Substitutions in a minibinder against a DUF1330 domain-containing protein

The starting design was a 93-residue minibinder, and the model could not place it on its target, a DUF1330 domain-containing protein, with any confidence. All structures and binding outcomes here were computed, and none was measured.

Target sequence: MNNTQNPSYLVIRVRPDIEEEIDQYFSDVIKAATSKGAKLLGLERSSNVVIYEKGSIPFSTLILKWPEGQSISIDFWKSQIHKNIFNQLSIVFKKNIIAFTAEGLPDKGLIGDPIPTIASYEFNTSEVNSNKFILIIDGTVTKPKVIDKYREILFDIMQEQKSYYIVLTASEGIKMLHGKWNEDIFAISLWKSKKSVNDFWYGEKYQKTAIPLRIGAGEFTVIGFC

Starting binder: MEEFEPRSVLEFLRAVAELEPDESASVDLEAGGYRKQLSGRIDPEENEVVLKGLPRRLFEGKDVQYSFSGYAFLTPEQFRALIREVEEEAARR

A model of the two together, with the target as the first chain:
């Protein structure tokens, strides 16, 4: 067994129709997970997310980071502490949960790979910890070679903005814990601000050179929040 | 990740080898306690076998195009080499 692993992310999504239990569940899960070494990456209600591209219904979202290994985040989900929290939820609420782990990119970067990671830049601690905007991308891909060309343009734009991925994976980096996720790719990137994402998304370079490659090559949901 | 049973992968690859150009094959396999789907098709215009769901590590160090979206694109020669490799792995058991 490889004892040194990439970071992992527990992603818990809840449909917006069932909000009475969501605050208590998220609070309880955050407390339990952080006692077991997780860090809270992001938490937002479906009503407050920014929708850049909609291929599915937006969710309230909780993202927890584990320093190493999907096995740790899976073990937390299956732990008695989490089971006690989860088993107290109503059947209706449980039906509205989608939970999975995602394999993350290594904090130290990828040798010889153009994917922007945190290691692609020389951030100080203040830059890393402040004013982050999280962008989440799910999707199916019908023309993968075209999407790869699209991504090369996107990587250039990201480098100009000093944004980076923490997750960029196909379905093999996803392990389902509850509910269904029937997509081909999952990505999480971090940006300085909502303005930074808006400058990229609505910018002429992206719109003129990247979007034409993306049209007809897949179906994506792109949402963001702080 | 890489915990597929070699005989199951071999059966899948052989099914792909028998496809007509407009056909695809898929199979759901257990890998590390999780259900994973493999799929494949023949692309006659590019003269390629297109496989989805196999891990990137299977293709590292080979001259095989592998997409960030989890697709591998193999020439007929590369595909036959893959089958032979998996046959050898399955035979070790």
């Amino acid at each position: 067994m490889n004892n040194t692993q990439n970071p992992s992310y527990l992603v818990i999504r809840v449909r917006p129709d069932i909000e009475e239990e969501i605050d208590q569940y998220f609070s309880d899960v955050i407390k339990a997970a952080t006692s077991k070494g997780a860090k809270l990456l992001g938490l937002e209600r479906s009503s407050n997310v920014v929708i850049y591209e909609k291929g599915s219904i937006p969710f309230s979202t909780l993202i927890l980071k584990w320093p190493e290994g999907q096995s740790i985040s899976i073990d937390f989900w299956k732990s008695q502490i989490h089971k006690n929290i989860f088993n107290q939820l109503s059947i209706v609420f449980k039906k509205n949960i989608i939970a999975f782990t995602a394999e993350g990119l290594p904090d130290k970067g990828l040798i010889g790979d153009p994917i922007p990671t945190i290691a692609s830049y020389e951030f100080n601690t203040s830059e890393v910890n402040s004013n982050k905007f999280i962008l989440i991308i799910d999707g199916t891909v019908t023309k993968p070679k075209v999407i790869d060309k699209y991504r090369e343009i996107l990587f250039d734009i990201m480098q100009e903005q000093k944004s980076y991925y923490i997750v960029l994976t196909a379905s093999e980096g996803i392990k389902m814990l509850h509910g269904k996720w029937n997509e081909d790719i999952f990505a999480i990137s971090l940006w300085k601000s909502k303005k930074s994402v808006n400058d990229f998304w609505y910018g002429e370079k992206y719109q003129k050179t990247a979007i034409p490659l993306r049209i007809g090559a897949g179906e994506f949901t792109v949402i963001g929040f702080c | 990740m890489e915990e597929f049973e070699p005989r199951s992968v071999l059966e899948f690859l052989r099914a792909v080898a028998e496809l007509e150009p407009d056909e695809s094959a898929s199979v759901d396999l257990e890998a590390g306690g999780y259900r994973k789907q493999l799929s494949g098709r023949i692309d006659p215009e590019e003269n390629e076998v297109v496989l989805k769901g196999l891990p990137r590590r299977l293709f590292e160090g080979k001259d095989v195009q592998y997409s960030f979206s989890g697709y591998a694109f193999l020439t007929p020669e590369q595909f036959r080499a893959l089958i032979r490799e998996v046959e050898e792995e399955a035979a070790r058991r």

Each mutant was built from, and compared with, the best design up to that point, called the reference. Substituted positions always belong to the binder.

1. The substitution was Y to R at position 66, in the fourth strand, where Y66 had no contacts that could be trusted. The mutant was predicted to be neither a stronger nor a weaker binder, and the start remained the reference. Its placement was still uncertain, so the exchange of a ring for a positive charge revealed little.

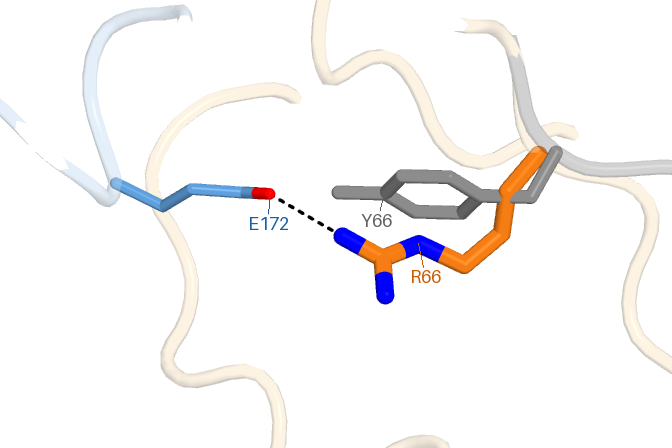
Y to R at position 66 near target E172, with the old side chain gray, the new one orange and target residues blue. These views use one predicted model apiece and draw its polar contacts as dashes; the text counts only contacts that most of the models share.

2. The neighboring residue on that strand, also without reliable contacts, went from Q to Y at position 65. In the model this looked like a large upgrade in binding, and the mutant became the reference. The binder now had a defined pose, with Y65 lying against target K145 and hydrogen bonding to target D148. Tyrosine probably suited this helix because its ring can cover the hydrocarbon stem of a lysine while its hydroxyl reaches a nearby carboxylate.

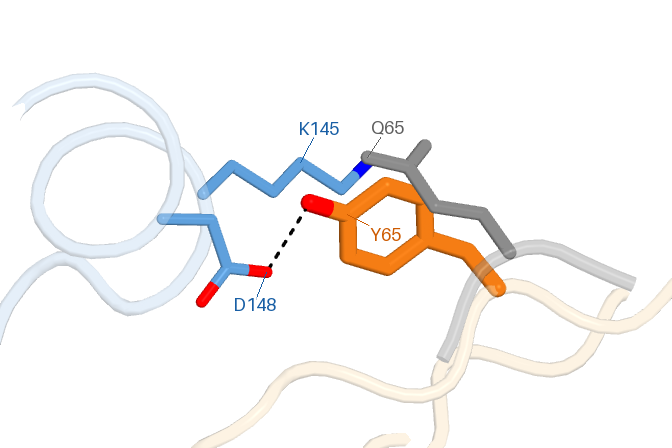
Q to Y at position 65, with target K145 and D148.

3. This mutant combined R to Q at position 56 with Y to R at position 71. R56, in a loop, had a backbone hydrogen bond with target E172. Y71, in the fifth strand, rested on target P144 and D184 and hydrogen bonded to the latter. The pair rendered the binder far less potent in the prediction and was dropped. No dependable pose remained. Losing the ring beside the proline was a plausible cause, but the effect of Q56 could not be separated out.

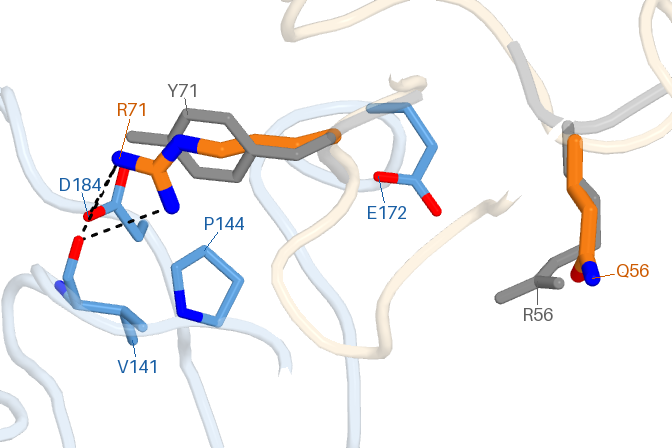
R to Q at position 56 and Y to R at position 71, with target P144, E172 and D184.

4. The substitution was F to Y at position 73, a fifth-strand residue whose ring met target P144 and K145. Introducing it sharply lowered predicted binding, and the reference stood. One added hydroxyl left the binder without a settled position, which suggested a spot too tight or too nonpolar to accept it.

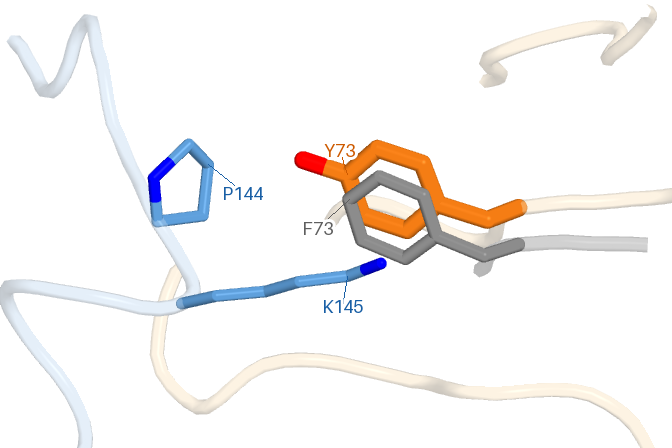
F to Y at position 73, with target P144 and K145.

5. Here E to D at position 48 accompanied F to H at position 73. E48, in the third strand, formed a salt bridge with target K145, while F73 touched that lysine and target P144. The mutant showed much poorer computed binding and was discarded. Its docking was unreliable. The shorter aspartate may have fallen short of the lysine, or histidine, like tyrosine, may have been too polar at position 73.

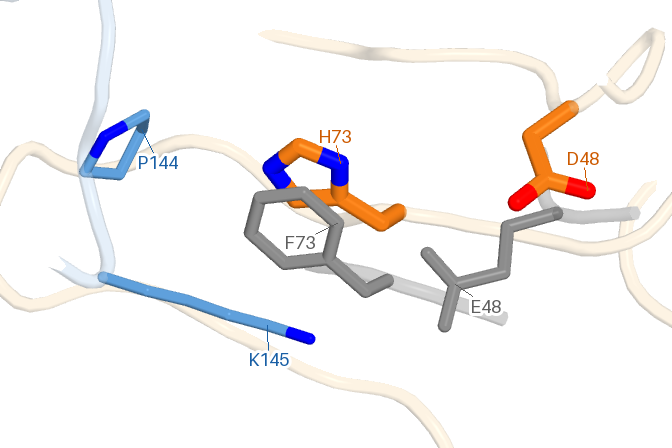
E to D at position 48 and F to H at position 73, with target P144 and K145.

6. The substitution was Y to E at position 65, removing the ring against target K145 and the hydrogen bond to target D148. Following it, the modelled complex was far less stable, so Y65 stayed. The pose dissolved. Glutamate might have paired with the lysine, but it offered no flat surface and would have brought a like charge close to D148.

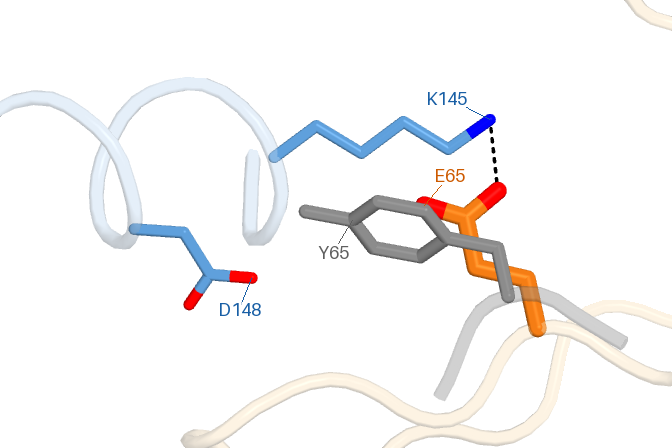
Y to E at position 65, with target K145 and D148.

7. A loop residue touching target V141 went from S to M at position 69. The mutant was predicted to be much the weaker binder and was set aside. The model no longer settled on a placement. Although methionine suits a valine chemically, there was probably room only for a small side chain.

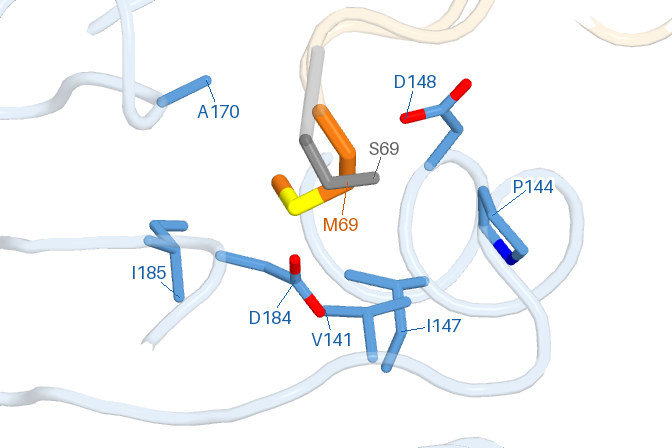
S to M at position 69, with target V141, P144 and I147 among the surrounding residues.

8. This mutant paired K to Y at position 52 with Y to F at position 71. Third-strand K52 formed a salt bridge with target D184, while Y71 hydrogen bonded to D184 and leaned on it and on target P144. Computationally the pair looked like a wash, and the reference was retained. Y52 lay against target S171 and D184 and hydrogen bonded to their backbone, and F71 kept the ring contacts. Elsewhere, binder F68 reached target I115, and binder Y66 lost a hydrogen bond to target E172. The gains and losses may simply have cancelled.

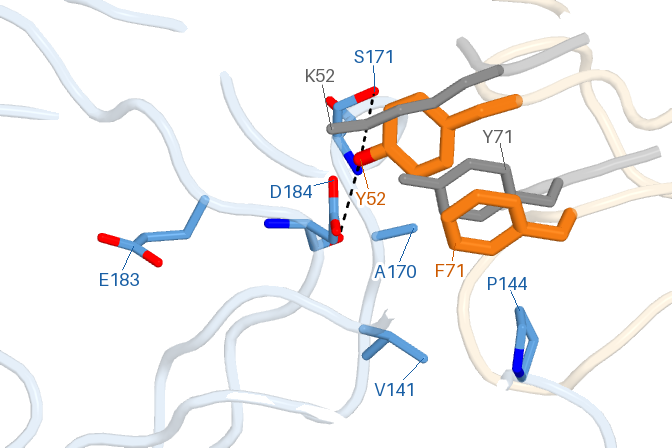
K to Y at position 52 and Y to F at position 71, with target P144, S171 and D184.

9. The substitution was Y to F at position 34, in the second strand, where the tyrosine sat against target K175. It rendered the binder more potent in the model, and the mutant became the reference. F34 kept that contact and added target I74, although binder Y66 lost its hydrogen bond to target E172. Without the hydroxyl, the ring presumably fitted better beside the nonpolar isoleucine.

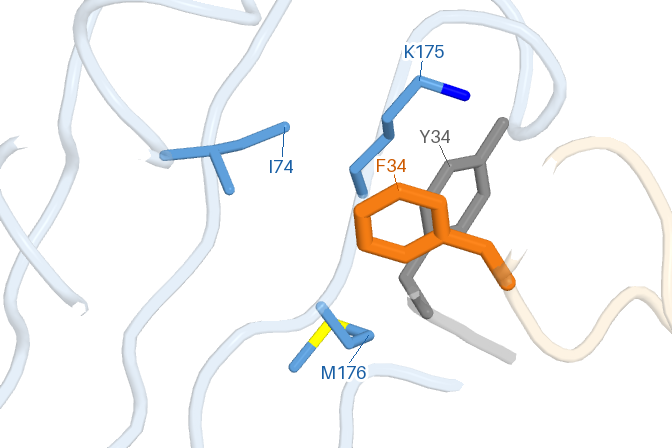
Y to F at position 34, with target I74, K175 and M176.

10. Here F to Y at position 34 came with Y to S at position 65. F34 touched target I74 and K175, and Y65 lay along target K145 and D148, hydrogen bonding to the aspartate. Introducing both greatly lowered predicted binding, and neither was kept. No credible pose survived. This sequence differed from the well-placed mutant 2 only at position 65, which implicated the serine: it had a hydroxyl but lacked tyrosine's ring and reach.

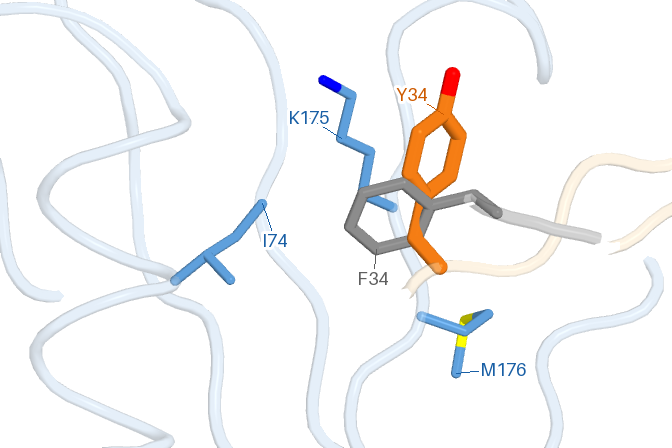
F to Y at position 34, with target I74, K175 and M176.

11. The substitutions were K to I at position 52 and Y to R at position 66. K52 held its salt bridge with target D184, whereas Y66 only grazed target E172. The mutant showed far poorer predicted binding and was not carried forward. Its placement was uncertain. Unlike lysine or tyrosine, isoleucine could offer no polar group near D184, but R66 may also have contributed, since its earlier test had no pose to disrupt.

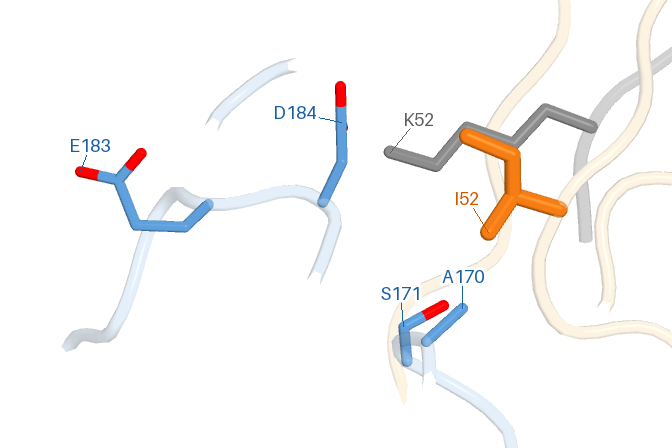
K to I at position 52, with target S171, E183 and D184.

12. The substitution was G to V at position 70, a fifth-strand residue that just brushed target A170. Afterward the computed complex was much less stable, and the glycine stayed. The model could not position this mutant reliably. So slight a contact did not explain the loss, though a branched side chain may have crowded the interface or strained a backbone shape that needed glycine.

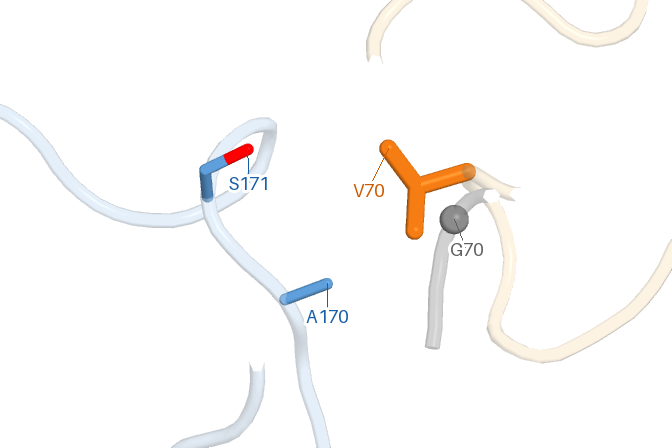
G to V at position 70, with target A170 and S171.

13. This mutant combined F to L at position 68 with Y to F at position 71. F68, in a loop, met target D148 and R151 and had a backbone hydrogen bond with D148. In this reference, Y71 touched only target P144. The mutant was predicted to be the stronger binder and became the reference. L68 preserved the old contacts and added target F155, while F71 touched both P144 and D184. Binder Y66 regained its hydrogen bond to target E172, and binder S69 formed one to target R151. The loop may have seated more closely against the helix, but neither substitution could be credited alone.

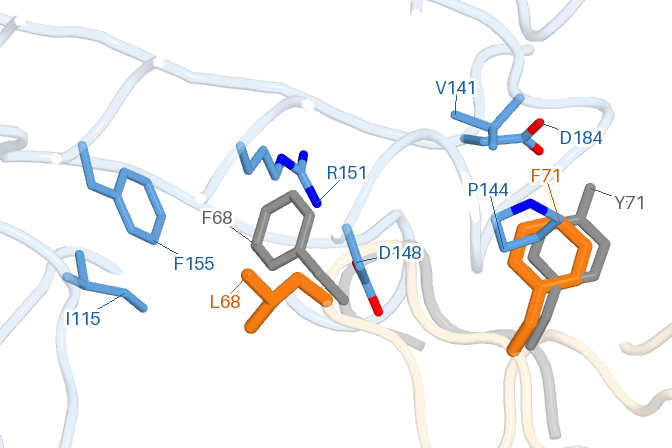
F to L at position 68 and Y to F at position 71, with target P144, D148, R151, F155 and D184.

14. Two loop residues changed, P to Y at position 55 and S to L at position 69. P55 scarcely reached target E172, while S69 touched target V141 and hydrogen bonded to target R151. In the model this looked like a large downgrade in binding, and the reference held. The binder had no trustworthy pose. Leucine, like methionine, added bulk and removed the hydroxyl at position 69, though replacing the proline could also have loosened its loop.

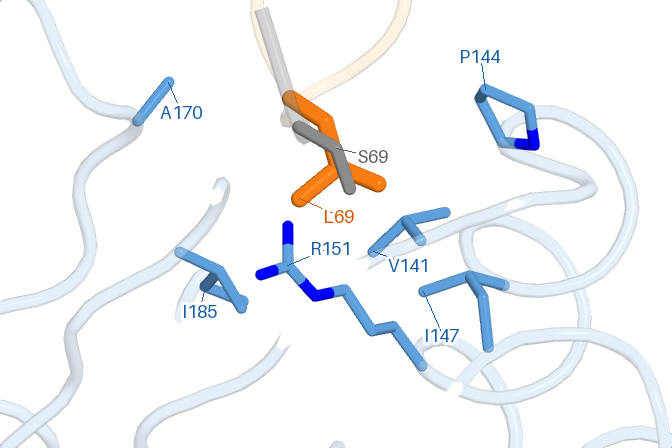
S to L at position 69, with target V141, I147 and R151 among the surrounding residues.

15. The substitutions were K to Y at position 36 and L to R at position 68. Second-strand K36 hydrogen bonded to the backbone of target E172 and I174. L68 touched target D148, R151 and F155 and had the backbone hydrogen bond with D148. Together they rendered the binder more potent in the prediction, and both were kept. Y36 hydrogen bonded to target K175. R68 retained leucine's contacts, reached target I115 and formed a salt bridge with target D113, while binder Y66 again lost its bond to target E172. Arginine's long stem probably stood in for leucine as its charged tip found the aspartate, but its share of the gain was not isolated.

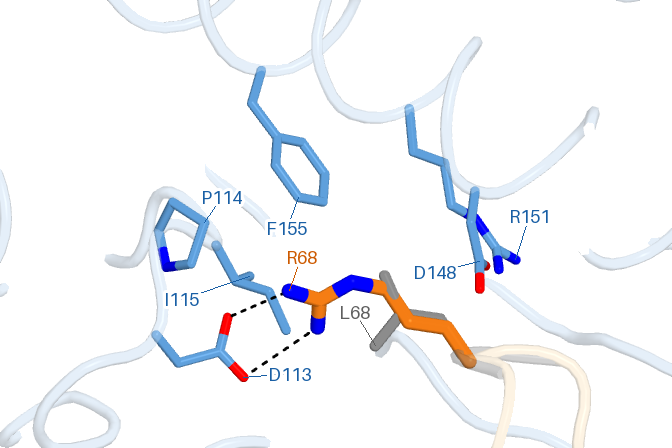
L to R at position 68, with target D113, I115, D148, R151 and F155.

Mutant 15 was the best design overall, with a confidently modelled interface and far better predicted binding than the start. It carried five substitutions: Y to F at position 34, K to Y at 36, Q to Y at 65, F to R at 68 and Y to F at 71.

Final binder: MEEFEPRSVLEFLRAVAELEPDESASVDLEAGGFRYQLSGRIDPEENEVVLKGLPRRLFEGKDVYYSRSGFAFLTPEQFRALIREVEEEAARR

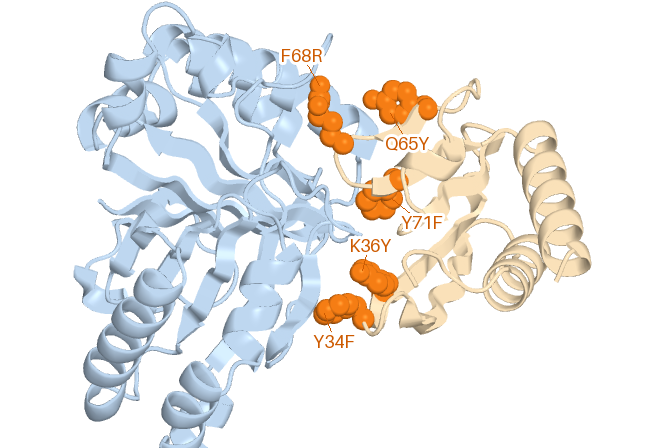
The whole final complex, with the target pale blue, the binder pale orange and the side chains that differ from the start as orange spheres.

The predictions favored a binder that covered target P144 and K145 with aromatic rings. Tyrosine at position 65, which also bonded to target D148, was the clearest requirement. Position 73 favored phenylalanine, and position 71 accepted either F or Y. A second patch, target I74 and K175, favored phenylalanine at position 34 and accommodated a hydrogen-bonding tyrosine at 36.

Around those rings, the best model paired binder E48, K52 and R68 with target K145, D184 and D113, respectively, although tyrosine at 52 was tolerated alongside F71. Binder S67 rested on target P144, and positions 69 and 70 favored their small serine and glycine. The hydrogen bond from binder Y66 to target E172 appeared dispensable. The predictions argued against removing the ring at 65, making the ring at 73 polar, or adding bulk at 69 or 70. Arginine at 71 and isoleucine at 52 were also suspect, though each was tested only with a second substitution.